The binder covered a largely helical surface on a phage protein from Hyphomicrobiales, where small aliphatic side chains and an exposed tyrosine lay among charged residues and neighbouring loops. The target sequence may represent a single domain of that protein.

Target: MTPLTSLGARAALDAAWNEVRSTVPHGYEEREHIRLAYIVAALVHVAEDEDDLAWRAKERFRQTTNV

The starting design was a helical minibinder of 80 residues: MARRRRRARSARERRRAARAFFRLLLAAFGDSPELLERGFRRFKRDLRDGILGDFSPEEVRVLREAFRELIRILRRRRAA

Computed backbone of the complex, before any changes:
């Protein structure tokens, strides 16, 4: 698995979303999913691999709740 | 005089990052120039509304450049 591939970044987004989506209020899922996508995209350069990217994205998503 | 700071590594890193962003942007917004233009307007609105307030200037720049470049690529492919 290549740490910085587009496939790994998409898988990280999917994994992170599956873990955090239950915390999102009804009516905000699209907005919050897109916000997570922004977070994943911004972290791609600093993550070591797919698992690290998903972990960093989840932590930042939870710390920066905007709903 | 240290004028020898031009580095091909930077360009390679930007291209790799852009490709990773492209798949994420396509998944989030869609795969046509029109859909991505709407996504870019949404991104700019999110910036102004403070949704991305904890993003660094560099992170914002990377996302902005990825949107613009992907839209340019898709427009070029449709025109061809």
């Amino acid at each position: 698995m290549t740490p910085l591939t587009s496939l790994g970044a998409r898988a990280a987004l999917d994994a992170a979303w599956n873990e955090v989506r239950s915390t999102v209020p009804h009516g905000y899922e699209e907005r919050e999913h897109i916000r997570l996508a922004y977070i994943v995209a911004a972290l791609v350069h600093v993550a070591e691999d797919e698992d690290d990217l998903a972990w960093r994205a989840k932590e930042r998503f939870r710390q920066t709740t905007n709903v | 005089m240290a004028r020898r700071r031009r580095r091909a590594r930077s360009a390679r890193e930007r291209r790799r990052a852009a490709r990773a962003f492209f798949r994420l942007l396509l998944a989030a917004f869609g795969d046509s120039p029109e859909l991505l233009e709407r996504g870019f307007r949404r991104f700019k609105r999110d910036l102004r509304d403070g949704i991305l307030g904890d993003f660094s200037p560099e992170e914002v720049r990377v996302l902005r450049e990825a949107f613009r470049e992907l839209i340019r690529i898709l427009r070029r492919r449709r025109a061809a």

Every structure and binding outcome described here was computed, and none was measured.

## Design 1: Ala28 to Val and Asp54 to Gly

All told, the variant with Ala28 to Val and Asp54 to Gly was predicted to bind more strongly than the start. In the binder's first helix, Ala28 had only grazed target Ala37, whereas the larger valine rested against it. In the loop, glycine gave up the aspartate's salt bridge to target Arg60 and its contact with Thr64, but kept the backbone hydrogen bond to Arg60. Binder Ile51 also reached target Arg31. Neither mutation could be credited alone, and both were carried forward.

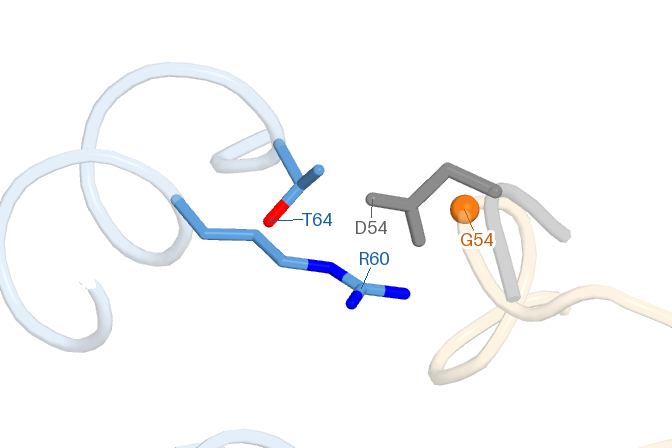
Asp54 to Gly beside target Arg60 and Thr64, with the old side chain in gray, the new in orange and target residues in blue. The close-ups each come from a single predicted structure, whose polar contacts are dashed; a bond that most other predictions lack is treated as absent in the text.

## Design 2: Leu24 to Phe and Phe55 to Trp

Against the best design so far, Leu24 to Phe with Phe55 to Trp lost heavily on predicted affinity. Leu24, in the first helix, had nestled among target Leu13, Val40 and Ala41, while Phe55, in the loop, lay against target Tyr38, Ile39, Ala42 and Arg60. The variant could not be placed reliably. Both replacements were bulkier, so crowding at either site was plausible.

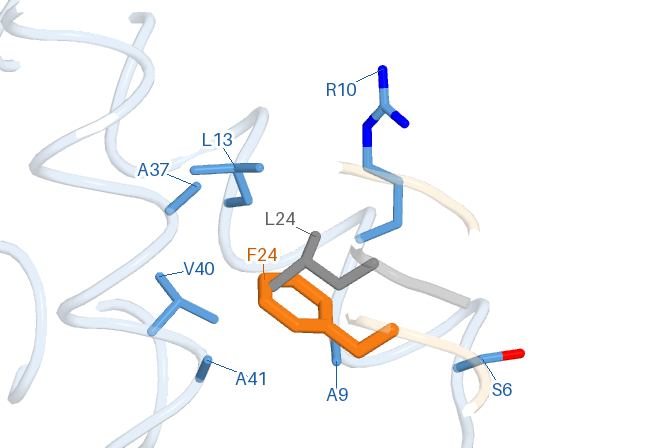
Leu24 to Phe among target Ala9, Leu13, Val40 and Ala41.

## Design 3: Ala20 to Met

With Ala20 to Met, the binder was predicted to underperform the best design so far. This first-helix alanine had lightly touched target Thr5, Ser6, Ala9 and Val44. Methionine merely brushed Ser6, and the binder lost its Arg42 salt bridge to target Glu30 and its Ile51 contact with target Arg31. The longer side chain may have unsettled the fit without finding a pocket.

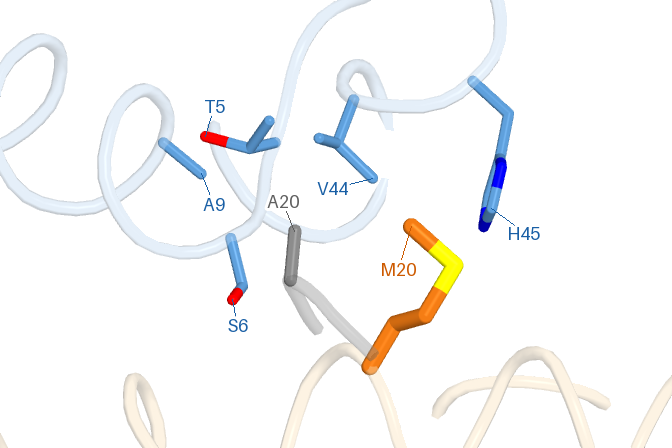
Ala20 to Met near target Thr5, Ser6, Ala9 and Val44.

## Design 4: Arg42 to Glu

Arg42 to Glu was strongly unfavorable for predicted binding. From the binder's second helix, the arginine had paired with target Glu30 and leaned on Ile34. No dependable complex emerged for the variant. Reversing the charge probably turned that attraction into repulsion.

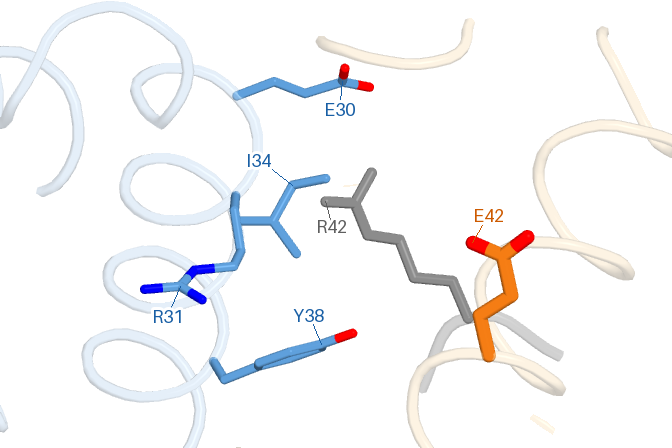
Arg42 to Glu, overlaid on the earlier pose, near target Glu30, Arg31 and Ile34.

## Design 5: Val28 to Arg

Introducing Val28 to Arg sharply lowered the binder's predicted affinity. Valine had made a compact nonpolar contact with target Ala37, and with arginine the binding mode became uncertain. A long, charged side chain was presumably hard to accommodate against that small hydrophobic patch.

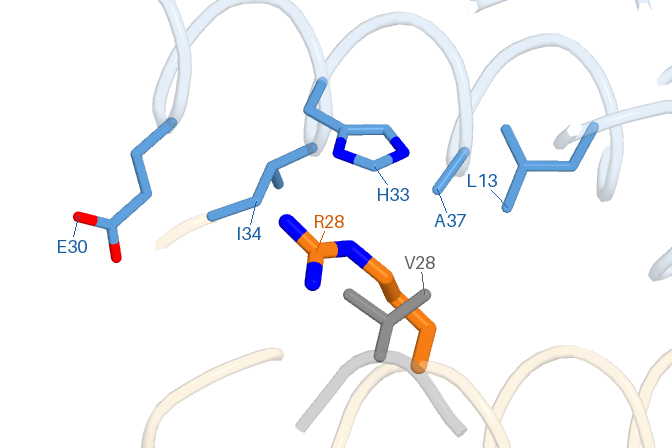
Val28 to Arg near target Leu13, Ile34 and Ala37.

## Design 6: Asp46 to Thr and Phe55 to Met

All told, the variant with Asp46 to Thr and Phe55 to Met was predicted to bind far more weakly. Both original residues had engaged target Tyr38: Asp46 lay against it and hydrogen-bonded to it from the second helix, while Phe55 covered it and its neighbours. The variant had no trustworthy pose. Disturbing the tyrosine's polar and aromatic partners together may have been too much, though their shares could not be separated.

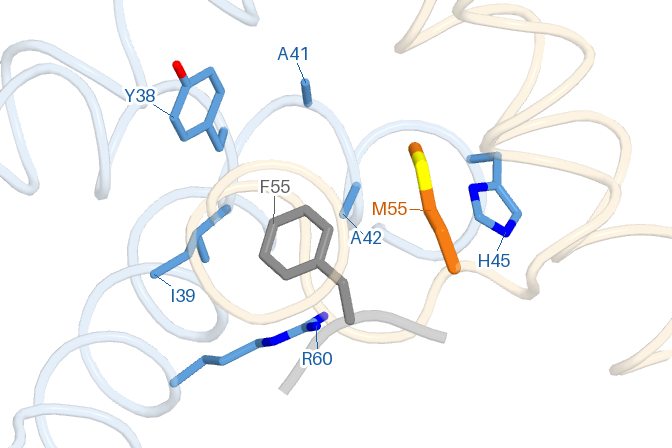
Phe55 to Met, overlaid on the earlier pose, beside target Tyr38, Ile39, Ala42 and Arg60.

## Design 7: Arg23 to Lys and Asp46 to Phe

Compared with the best design so far, Arg23 to Lys with Asp46 to Phe lost on predicted affinity. In the first helix, lysine still touched target Ser6 but lacked the arginine's hydrogen bond to it. Phe46 spread across target Arg31, Arg35 and Tyr38 but could not hydrogen-bond to the tyrosine. Binder Phe67 and the backbone of Gly39 picked up contacts with that tyrosine, while binder Ile51 left target Arg31. The new contacts apparently did not repay the lost ones.

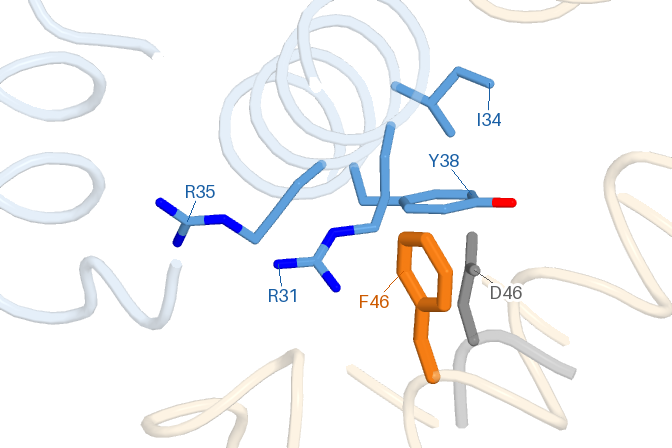
Asp46 to Phe beside target Arg31, Arg35 and Tyr38.

## Design 8: Phe29 to Leu

Carrying Phe29 to Leu, the binder fell far short of the best design so far in the prediction. The ring had extended from the first helix onto target Ile34 and Tyr38, and the leucine variant found no convincing placement. Leucine is also hydrophobic, so the ring's size or flat shape probably mattered.

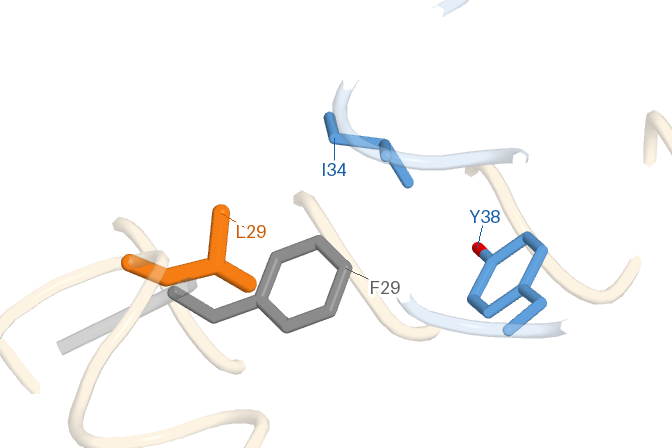
Phe29 to Leu beside target Ile34 and Tyr38.

## Design 9: Arg9 to Trp and Arg23 to Leu

Arg9 to Trp together with Arg23 to Leu was unfavorable for predicted binding. Arg9, in a loop near the binder's N-terminus, had only skimmed target His45. Tryptophan settled against that histidine, but binder Ala17 lost contact with it. Leu23 stayed on target Ser6 without the arginine's hydrogen bond. Either change could have been responsible.

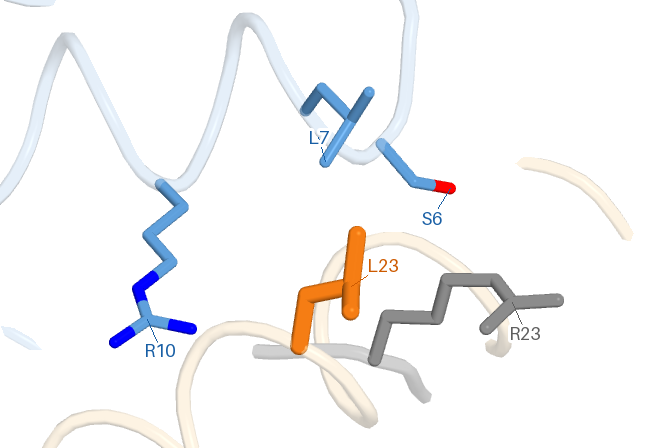
Arg23 to Leu near target Ser6, Leu7 and Arg10.

## Design 10: Arg9 to Met

Introducing Arg9 to Met on its own lowered the predicted affinity. Like tryptophan, methionine made fuller contact with target His45 than arginine had, and binder Ala17 again lost its hold there. A hydrophobic residue here seemed to trade one contact for another while giving up arginine's charge and hydrogen-bonding capacity.

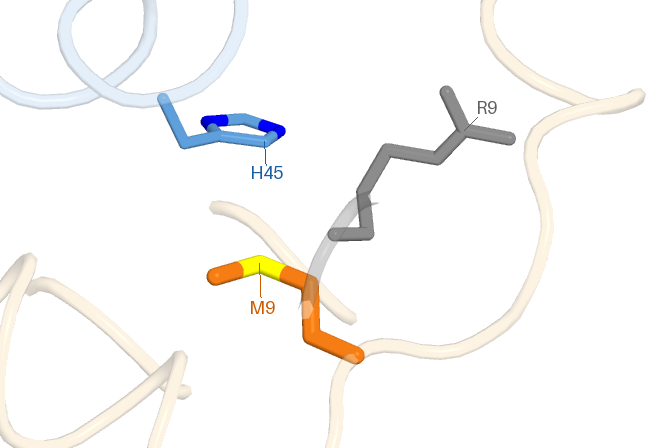
Arg9 to Met beside target His45, with the old binder overlaid on the new pose.

## Design 11: Phe21 to Met

All told, the Phe21 to Met variant was predicted to bind much more strongly. In the best design so far, this first-helix phenylalanine had rested on target Ala41, whereas methionine reached both Ala41 and Val44. Earlier in the same helix, binder Glu13 gained contact with target Leu4, and binder Arg16 with target Leu4 and Leu7. The slimmer, flexible side chain may have let the helix settle toward the target's N-terminal loop. Met21 was carried forward alongside Val28 and Gly54.

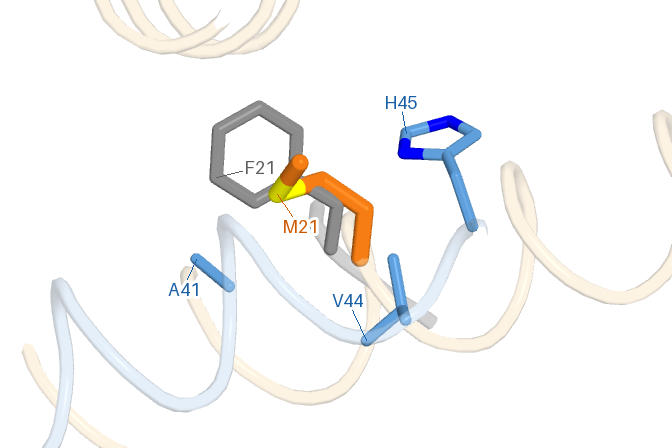
Phe21 to Met beside target Ala41, Val44 and His45.

## Design 12: Leu63 to Ile

Against the new best design, Leu63 to Ile roughly tied on predicted affinity. From the binder's third helix, leucine had touched target Tyr38 and Ala41, and isoleucine kept only Ala41. That particular tyrosine contact seemed dispensable, but with nothing gained, leucine stayed.

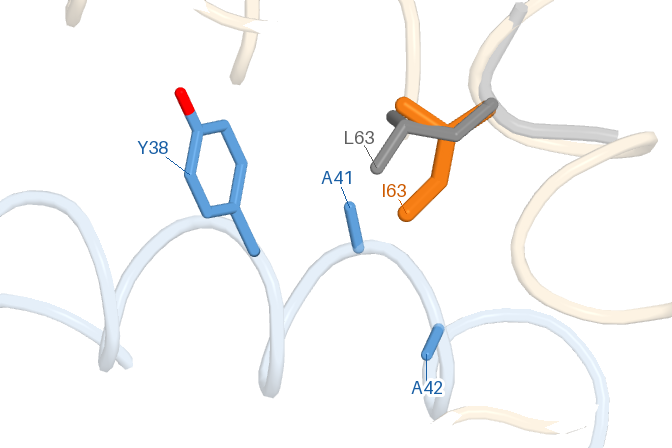
Leu63 to Ile near target Tyr38, Ala41 and Ala42.

## Design 13: Phe22 to Ile and Ile51 to Val

With Phe22 to Ile and Ile51 to Val, the binder was predicted to perform much like the best design so far. Position 22, in the first helix, made no persistent target contact with either side chain. In the loop, the shorter valine kept target Arg35 but lost Arg31 and the backbone hydrogen bond to Asn66, suggesting that these contributed little. Neither mutation was kept.

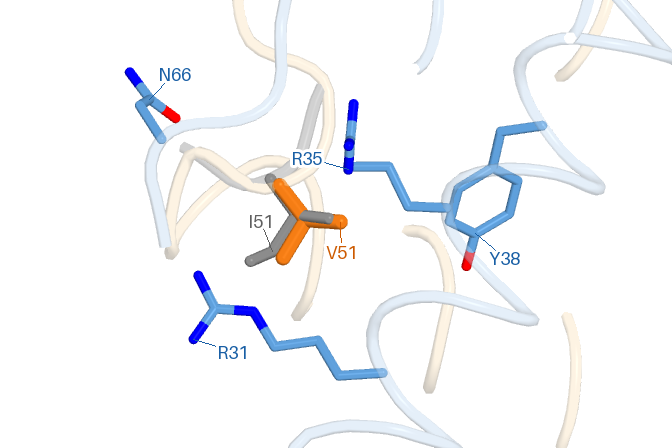
Ile51 to Val near target Arg31, Arg35 and Asn66.

## Design 14: Leu24 to Asp and Phe29 to Leu

Leu24 to Asp combined with Phe29 to Leu was highly unfavorable for predicted binding. Leu24 had sat among target Ala9, Leu13, Val40 and Ala41, with Phe29 against target Ile34, and the variant's position could not be established. Burying a carboxylate in that nonpolar hollow should be costly. However, Leu29 alone had been very damaging earlier, so the aspartate's own effect remained unknown.

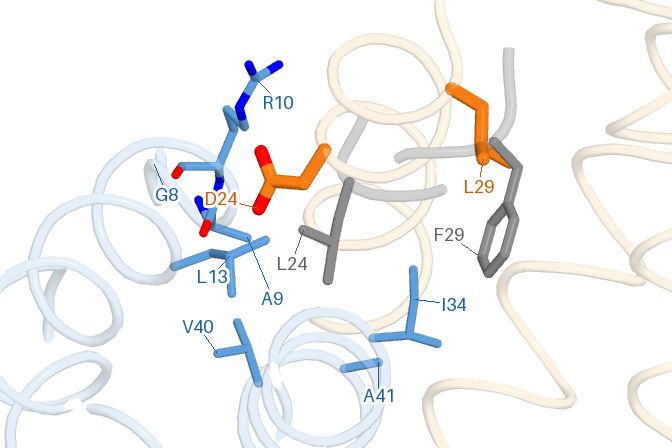
Leu24 to Asp and Phe29 to Leu, overlaid on the earlier pose, near target Ala9, Leu13, Ile34, Val40 and Ala41.

## Design 15: Leu24 to Pro and Arg42 to His

Introducing Leu24 to Pro and Arg42 to His lowered the predicted affinity. The pose shifted, and proline, which tends to distort helices, met target Ala41 and Val44 while leaving Ala9, Leu13 and Val40. His42 touched target Arg31 and Ile34 but formed no salt bridge to Glu30. Binder Ala20, Leu25 and Val28 found new contacts with target His45, Ala41 and Ala9, respectively. Binder Glu13 and Arg16, however, lost target Leu4, and Arg16 lost its hydrogen bond to the target Thr5 backbone. Either mutation might have driven the rearrangement.

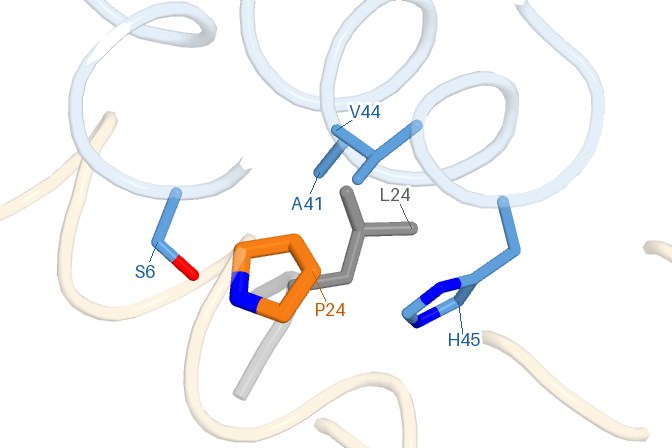
Leu24 to Pro near target Ala41 and Val44, with the old binder overlaid on the new pose.

## Design 16: Phe29 to Leu with Met21 in place

All told, Phe29 to Leu on the Met21 background was predicted to bind far more weakly than the best design so far. Phenylalanine's only steady partner here had been target Ile34, yet leucine again left the complex poorly defined. That modest contact hardly explained so large a loss; the ring may also have supported the binder's own fold.

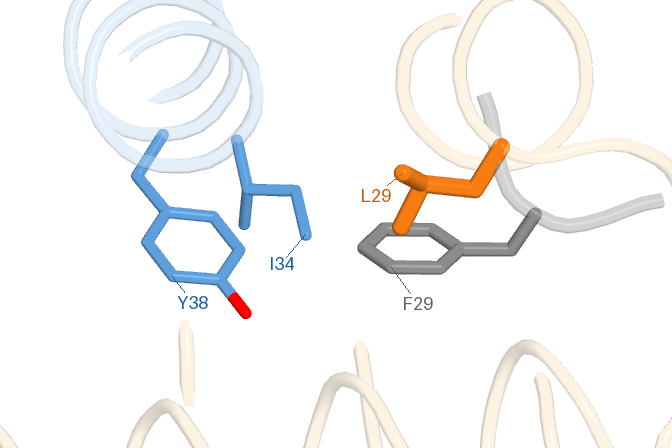
Phe29 to Leu beside target Ile34 and Tyr38.

## Design 17: Phe55 to Leu

Against the best design so far, Phe55 to Leu lost on predicted affinity. Leucine retained the ring's contacts with target Tyr38, Ile39 and Ala42, and binder Phe29 gained contact with Tyr38. Farther away, binder Glu13 lost target Leu4, and binder Arg16 let go of target Leu7 and the Thr5 backbone. The smaller side chain may have altered how the whole binder sat.

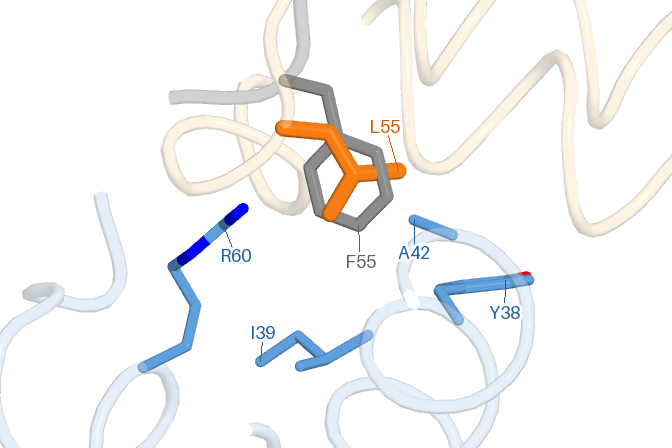
Phe55 to Leu beside target Tyr38, Ile39, Ala42 and Arg60.

## The resulting binder

The best design overall was Design 11, carrying Phe21 to Met, Ala28 to Val and Asp54 to Gly. It had a confidently modelled interface and was predicted to bind much more strongly than the start.

Final sequence: MARRRRRARSARERRRAARAMFRLLLAVFGDSPELLERGFRRFKRDLRDGILGGFSPEEVRVLREAFRELIRILRRRRAA

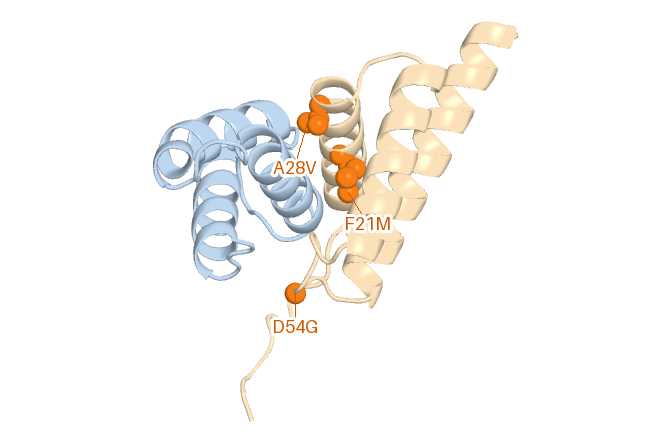
The whole final complex, with the target in pale blue, the binder in pale orange and side chains that differ from the start as orange spheres.

## What this target wants

The predictions favored moderately sized nonpolar side chains along the binder's first helix: Met21 against target Ala41 and Val44, Leu24 in the hollow around target Leu13 and Val40, and Val28 on target Ala37. Phenylalanine was preferred at binder position 29, by target Ile34, and at 55, over target Tyr38, Ile39 and Ala42. Around this core, they favored binder Arg42 paired with target Glu30, binder Asp46 hydrogen-bonded to target Tyr38, and binder Glu13 and Arg16 near the target's N-terminal loop. Binder Arg9 finished hydrogen-bonded to the backbone of target His45 and Val46.

The predictions argued against arginine at binder position 28, glutamate at 42, leucine at 29 or 55, and methionine at 9 or 20. The preferences for Leu24, Val28 over alanine, Asp46 and Gly54 were less certain, resting on paired mutations. Binder positions 22, 51 and 63 tolerated conservative changes. Extra contact at a mutated residue was not enough on its own, and the favored design combined a close-fitting hydrophobic core with polar contacts at its rim.